The binder covers the C-terminal strand of its target, along with parts of the neighbouring helices and the N-terminal loop. The target is a tRNA nuclease CdiA C-terminal domain-containing protein from Atopobiaceae, possibly just one domain of it.

Target sequence: MNPLHPVPGRGSVRYGKPKERLTGNEQTCVSHLESLGYQVEVLDEDLEKPANIDLRLGESGQLWEMKNVGDGKHAIEDNMRNAYHKWVRLGLDAPNETRVVMTSYGGMRSESEIVDEIRRRMRRYAANVIYIFRDGASSLFLGR

Starting design, a 70-residue minibinder: RRRSRRRDDDDDDDDEYFIEFRVRPSGSGRPKYTVALYDSNGNLLYPKTADGSPEEAFQEVRRELERRLR

This is the structural model for those sequences.
């Protein structure tokens, strides 16, 4: 089964915290996910937890972390590793459940190169990655 | 699995596969869906344009993945 299938026209956003607590890039990412047809829940922070993940996506409500990468040569790997460690700190099954929505807003790096690097790096850090292109298209990579 | 490598080293050389499910906006307002199977080196193994059912296209590509893993 495809674990996530966006249906344009069926997108929605529910905010568990004020929209203004998201960065500009995060607000843009959430808007793109909605336009693509994802059901998005933006999670509030729970100060009792050792880490907080940004989103639930789809009807299944799986946890997804938002990461915007810059042009640095380590940016993709560093952001994936950071996301992976959130699952570890929460005591979750990080190898099989880490899920990242990756964007490169404001960056100048070729998106084809970004996608190629995501494919090479993700098996160590993430089961699934959504990359959202600057034009609003997306690719869902199912690694595990 | 390569026999000349250490047993618990998984890396880019193993027969790992990725499924890409792409959603692209179109000029007509209807999104375009494609599903594709890639190997760990980035070679395109099995492209499928979703003519009517993105889920059926996904299942077709997933079945191809399963065939290759046998």
């Amino acid at each position: 089964m495809n674990p996530l299938h966006p249906v344009p026209g069926r997108g929605s956003v529910r905010y568990g915290k004020p929209k203004e607590r998201l960065t500009g890039n995060e607000q843009t990412c959430v808007s793109h996910l909605e336009s693509l047809g994802y059901q998005v829940e933006v999670l509030d922070e729970d100060l009792e937890k050792p880490a907080n993940i940004d989103l639930r996506l789809g009807e299944s409500g799986q946890l997804w972390e938002m990461k915007n990468v810059g042009d640095g040569k380590h940016a993709i790997e560093d952001n994936m590793r950071n996301a992976y460690h959130k699952w570890v700190r929460l005591g979750l099954d990080a190898p099989n459940e880490t899920r990242v929505v990756m964007t490169s807003y404001g960056g100048m790096r070729s998106e084809s190169e970004i996608v190629d690097e995501i494919r090479r790096r993700m098996r160590r850090y993430a089961a699934n990655v959504i990359y959202i292109f600057r034009d609003g298209a997306s690719s869902l990579f199912l690694g595990r | 699995r390569r026999r000349s490598r250490r047993r618990d080293d998984d890396d880019d050389d193993d027969d790992e596969y990725f499924i890409e499910f792409r959603v692209r906006p179109s000029g007509s307002g209807r999104p375009k869906y494609t599903v594709a199977l890639y190997d760990s080196n980035g070679n395109l193994l099995y492209p499928k344009t979703a003519d009517g059912s993105p889920e059926e296209a996904f299942q077709e590509v997933r079945r191809e993945l399963e065939r290759r893993l046998r």

The binder's first strand pairs with target residues S138 to L142, with its second strand and second helix alongside. All structures and effects on binding here are computed from a model of the interface, and none is measured. Replacements are always in the binder.

## Trial 1

D14E/F21Y/E55A changes F21, which rests on target H5 and L140 and pairs its backbone with L140. D14 grazes target R123, and E55 grazes M1, N2 and H5. Is the predicted effect on affinity enhancing, neutral or detrimental?

Detrimental. The model finds no reliable placement. Tyrosine's hydroxyl may crowd the site, though the three effects cannot be separated.

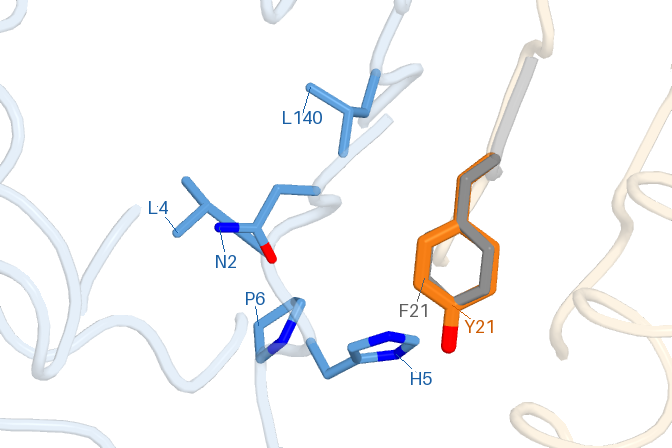
F21Y near target H5 and L140, with the old side chain gray, the new one orange and target residues blue. In every panel, a dashed line is a polar contact in that particular model; a bond that most other predictions lack is treated as absent in the text.

## Trial 2

F18Y/V23I/P25R alters three first-strand residues: F18 lies against target M122 and G143, V23 against L36, and P25 against G136 and A137. Is the variant predicted to lose affinity?

Yes, it is, and its position becomes uncertain. All three side chains grow, so crowding is plausible.

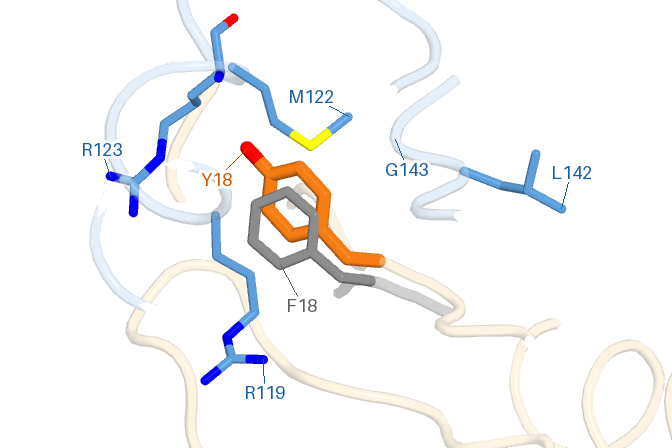
F18Y beside target R119, M122 and G143.

## Trial 3

E20H/F21P/R22N rewrites the strand's middle. E20 hydrogen-bonds to target S139 and touches F141, F21 pairs with L140, and R22 leans on F133. Is modelled binding diminished?

Yes, greatly, with no dependable complex. Proline lacks the amide hydrogen used in strand pairing, a likely contributor.

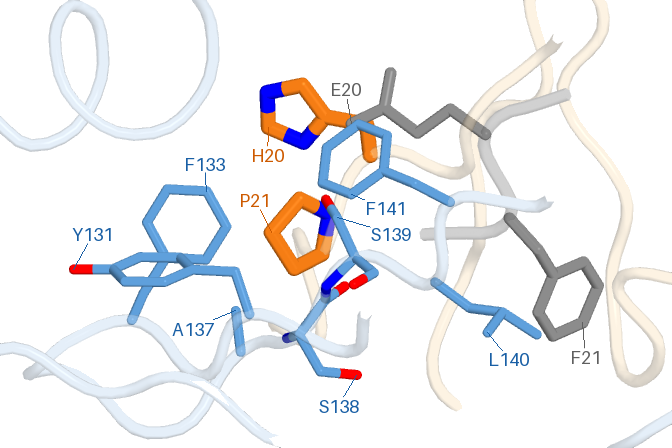
E20H/F21P overlaid on the earlier pose, along target S138 to F141.

## Trial 4

I19 touches target L142 and bonds to its backbone, while E20 meets S139 and F141. True or false: I19L/E20Q is expected to boost affinity.

False; predicted affinity goes down, and the docking is unclear. Leucine suits strands less than isoleucine, and glutamine drops the negative charge. Either could matter.

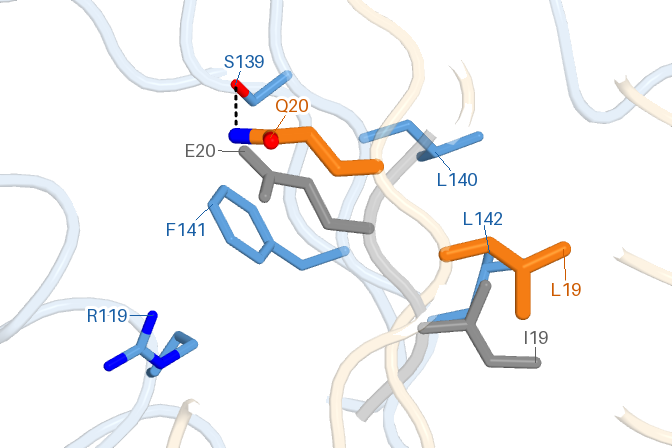
I19L/E20Q with target R119, S139, F141 and L142.

## Trial 5

D11, in the first helix, only brushes target R123, whereas E20 hydrogen-bonds to S139. Good or bad for predicted binding: D11Y/E20L?

Bad. No convincing arrangement emerges. Leucine cannot make that side-chain bond, although D11Y may contribute too.

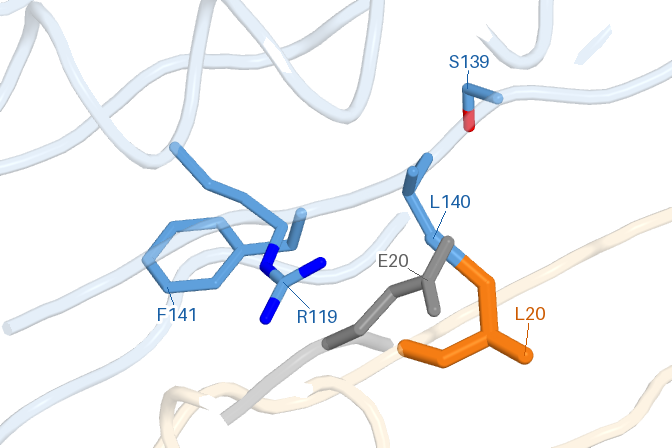
E20L facing target S139 and F141.

## Trial 6

Y17, early in the first strand, makes only glancing contact with target L142 and G143. Does the model class Y17K as enhancing, neutral or detrimental?

Detrimental, leaving the binder without a clear seat. Such faint contacts do not explain the loss; tyrosine may support the binder's own fold.

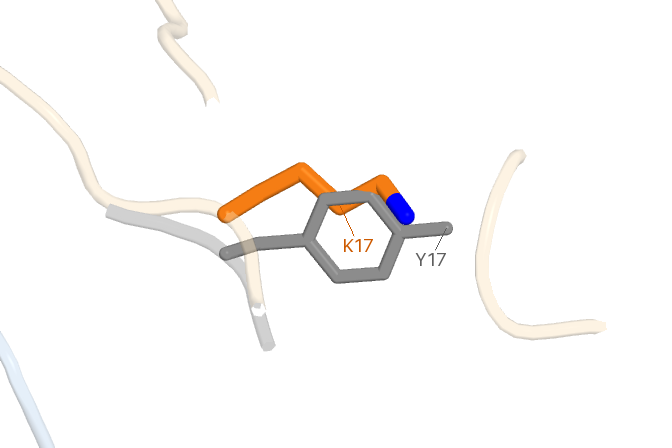
Y17K, with no target residue close enough to draw.

## Trial 7

F21W changes the ring that sits against target H5 and L140. Does the variant lose predicted affinity?

Yes, affinity is lost in the model, and the pose is doubtful. Tryptophan is probably too bulky for this space.

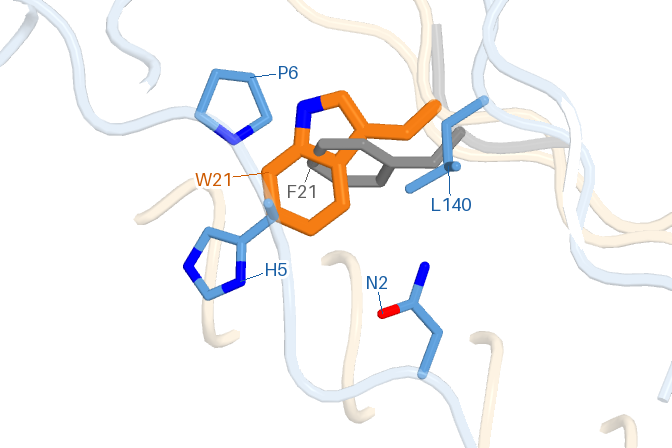
F21W among target H5, P6 and L140.

## Trial 8

F18L/E20I replaces two side chains on one face of the strand, touching target M122 and G143, and S139 and F141, respectively. Is computed binding diminished?

Yes, diminished, with no settled placement. Losing glutamate's polar group may be responsible, but F18L is not tested alone.

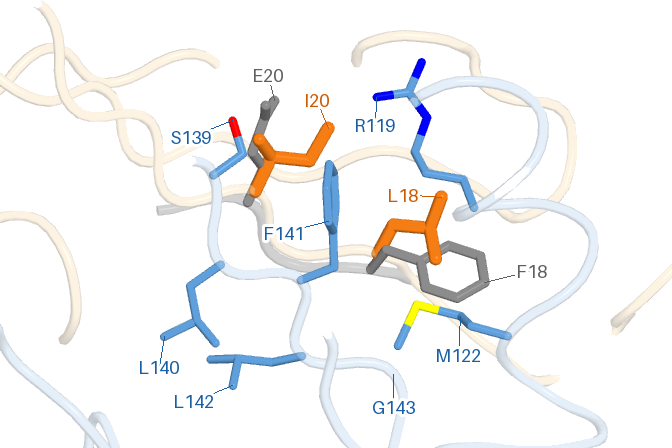
F18L/E20I overlaid on the earlier pose, near target M122, S139 and F141.

## Trial 9

R22 lies on target F133, between two binder residues that pair with the target's backbone. True or false: R22P would raise modelled affinity.

False; it falls, and the complex is poorly defined. Proline probably distorts the strand, besides removing arginine's long contact surface.

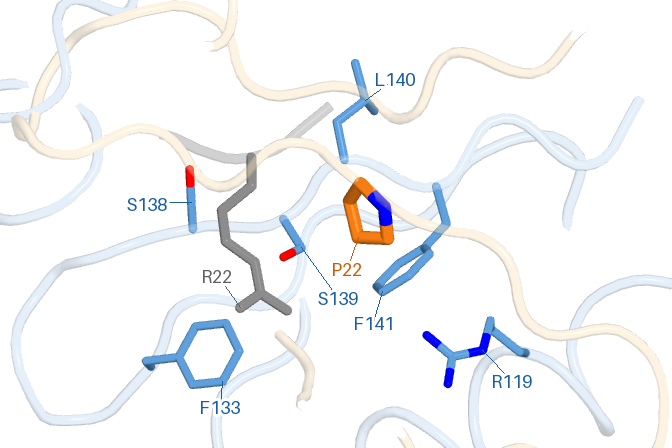
R22P overlaid on the earlier pose, near target F133 and S139.

## Trial 10

D11 skims target R123, and F21 contacts H5 and L140. Good or bad for expected binding: D11S/F21E?

Neither; the prediction is about level, and the starting design stays. S11 has no lasting contact. E21 keeps the backbone bond to L140 but loses the packing, while binder E20 gains a salt bridge to target R119. The ring seems dispensable, though that bridge may compensate.

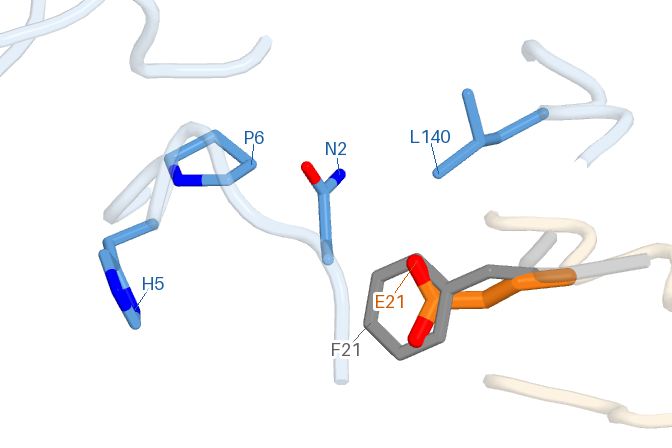
F21E beside target H5 and L140.

## Trial 11

V23 touches target L36 and pairs with S138, while R62, in the second helix, has no regular target contact. Is V23A/R62E predicted to be enhancing, neutral or detrimental?

Enhancing, so it becomes the best design so far and both replacements carry forward. A23 gives up L36 but keeps its backbone bond. E62 forms a salt bridge with target R144, which also gains a backbone bond from binder Y17 and packing from L65. Binder I19 stops packing against L142. The charge reversal plausibly secures the target's tail, though neither replacement is isolated.

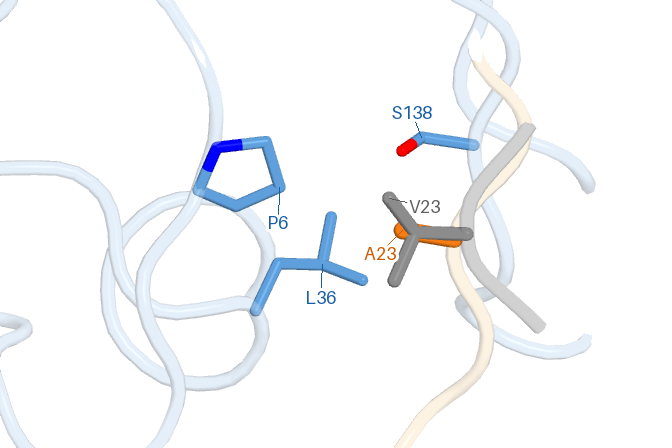
V23A with target P6, L36 and S138.

## Trial 12

E20S changes only the glutamate that bonds to target S139 and lies against F141. Does modelled affinity drop?

Yes, sharply, and no trustworthy pose remains. Serine is polar but short and uncharged, suggesting that glutamate's reach, its charge near target R119, or both matter.

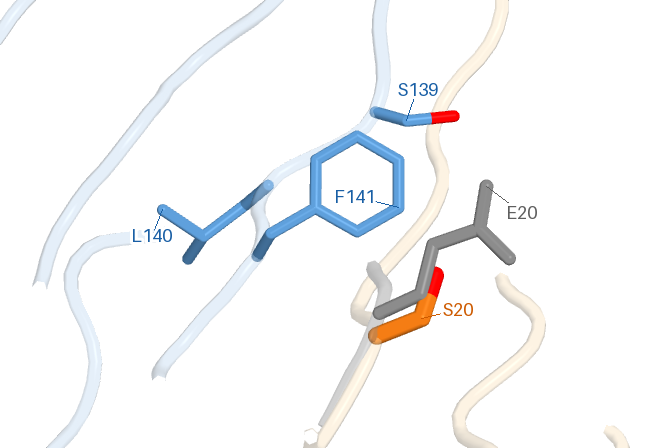
E20S opposite target S139 and F141.

## Trial 13

Y17 now shares a backbone hydrogen bond with target R144. Is predicted binding diminished in the Y17I variant?

Yes, severely, and the model cannot place it with assurance. Isoleucine could make the same backbone bond, so the contacts leave this unexplained. With lysine also disfavoured, the aromatic ring may have a structural role.

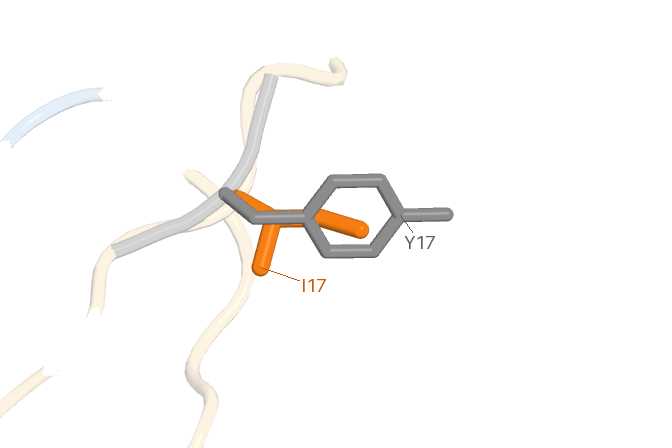
Y17I, with no target residue near enough to show.

## Trial 14

D13, in the first helix, makes no consistent contact with the target. True or false: D13E would boost computed affinity.

False; it stays about level, and D13 is retained. E13 also stays clear of the target, so a longer side chain of the same charge presumably changes little.

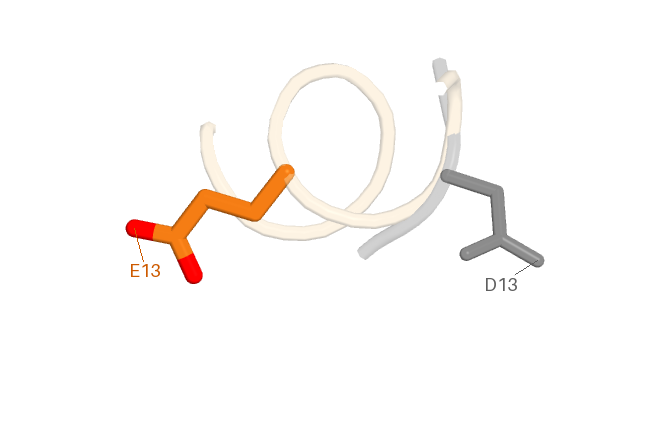
D13E, with the old binder overlaid on the new pose and no target residue close enough to draw.

## Trial 15

E20 engages target S139 and F141, and P31, in the second strand, rests on target P8. Good or bad for modelled binding: E20A/P31L?

Very bad, with the binding mode unresolved. Given the serine result, shortening E20 could suffice, so little can be concluded about L31.

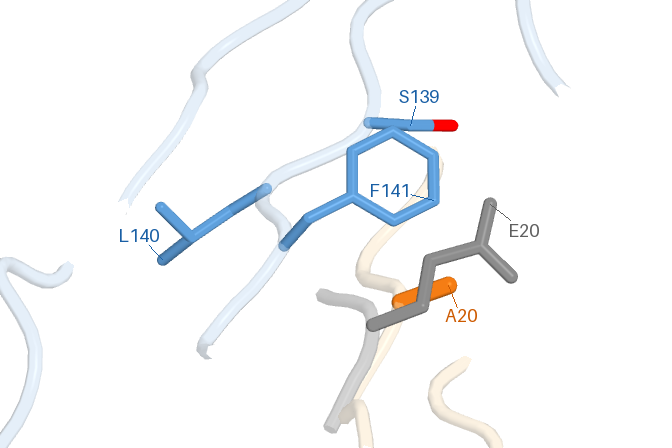
E20A by target S139 and F141.

## Trial 16

L65, in the second helix, lies against target R144. Is the computed effect of L65E enhancing, neutral or detrimental?

Detrimental. Yet E65 forms a salt bridge with R144, binder E20 and Y38 gain contacts with target R119, and F18 reaches F141. The contacts do not readily explain this. Leucine's nonpolar packing may be worth more than a second acid beside E62.

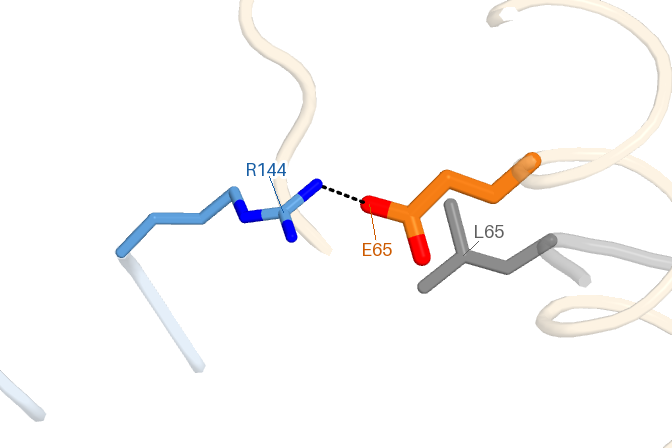
L65E next to target R144.

## Trial 17

Loop residue E16 forms a salt bridge with target R123, and L65 supports R144. Is E16S/L65Q expected to lose affinity?

Yes, the prediction worsens. Both new residues merely brush R144. Binder E20 gains a bridge to target R119 and F18 meets F141, but R22 approaches R119's like charge and P25 leaves G136. Losing both original contacts probably outweighs the gains.

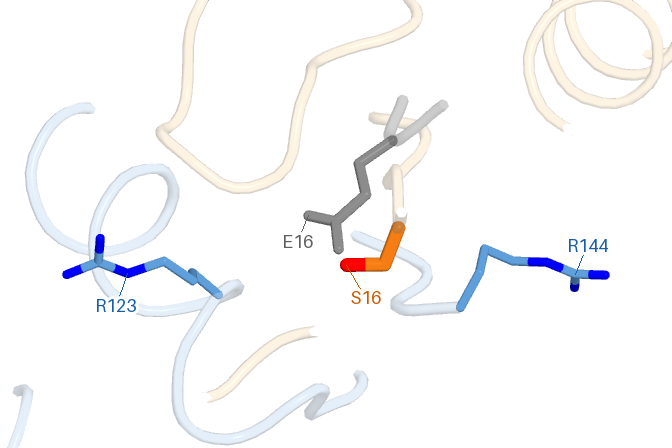
E16S with target R123 and R144.

## Trial 18

In the best design so far, F21 touches target H5 and pairs its backbone with L140. Is modelled binding diminished in the F21I variant?

No; it is greatly enhanced, and I21 carries forward. Isoleucine keeps the backbone bond and nestles against target P3 and L140. Binder Y33 and P54 pack against H5, and E55 hydrogen-bonds to N2. A compact, strand-favouring side chain probably lets the target's N-terminal loop settle better than the rings do.

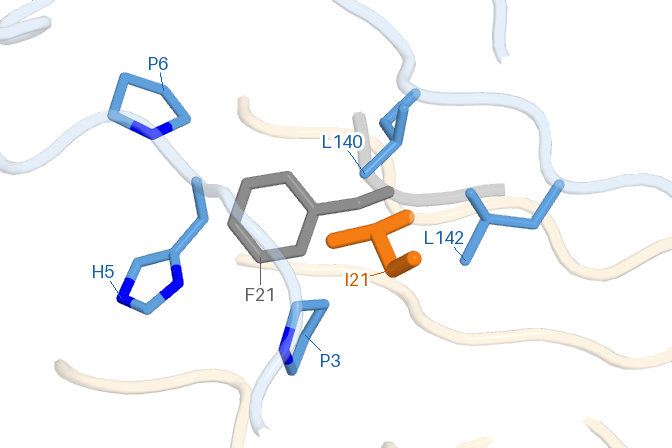
F21I among target P3, H5 and L140.

## Trial 19

F18 now touches target R119 and G143, P31 touches P8, and P54, in the second helix, touches H5. True or false: F18I/P31F/P54F would boost predicted affinity.

True, it goes up, and all three are kept. I18 contacts target R119, M122 and F141, F31 spans P8, S35 and L36, and F54 covers P6 and L140. Binder Y38 gains R119 and E55 bonds to H5, while I21, A23 and Y33 lose packing on L140, P6 and H5, respectively. Broader nonpolar coverage is a likely cause, but no single replacement can take the credit.

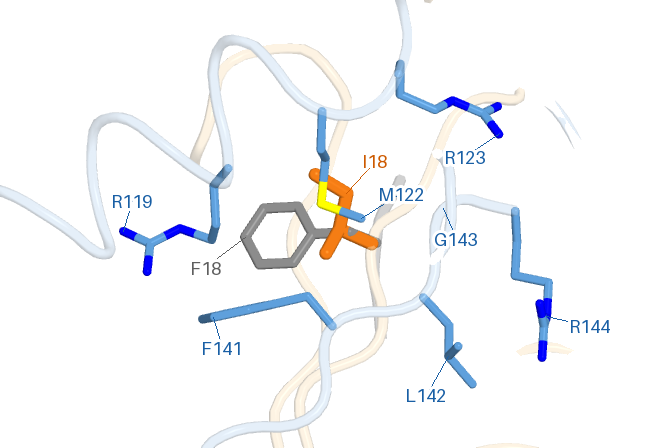
F18I beside target R119, M122 and F141.

## What this target wants

The best design overall comes from trial 19 and carries F18I/F21I/V23A/P31F/P54F/R62E. It has a confidently modelled interface and is predicted to bind far better than the start.

Final design: RRRSRRRDDDDDDDDEYIIEIRARPSGSGRFKYTVALYDSNGNLLYPKTADGSFEEAFQEVERELERRLR

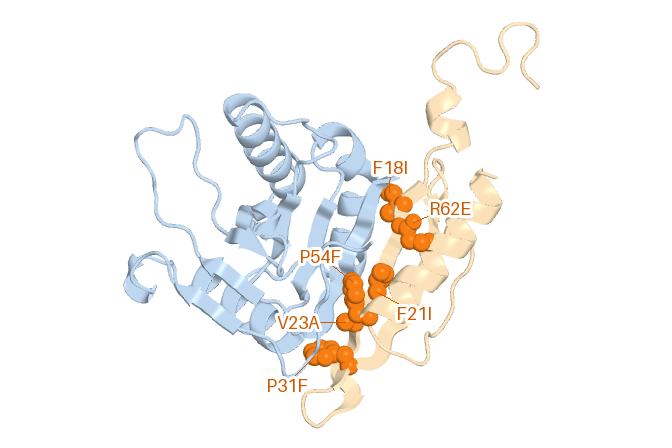
The final complex, with the target pale blue, the binder pale orange and side chains that differ from the start as orange spheres.

The predictions favor an unbroken binder strand whose positions 17, 19, 21 and 23 pair with the backbone of target R144, L142, L140 and S138. Along it, they prefer tyrosine at 17, glutamate at 20 for target S139 and F141, and isoleucine at 21. Binder R22 lies on target F133, and alanine suffices at 23.

Around the strand, the favored design places nonpolar side chains on nonpolar patches: I18 on target M122 and F141, F31 on P8 and L36, F54 on P6 and L140, and F58 on L142. Binder acids E16 and E62 meet target R123 and R144, with L65 also packing on R144. Support for I18, A23, F31, F54 and E62 comes only from combined replacements.

The predictions argue against proline in the middle of the pairing strand, larger rings at 21, replacing Y17 or E20, and polar side chains at 65, even one that adds a salt bridge.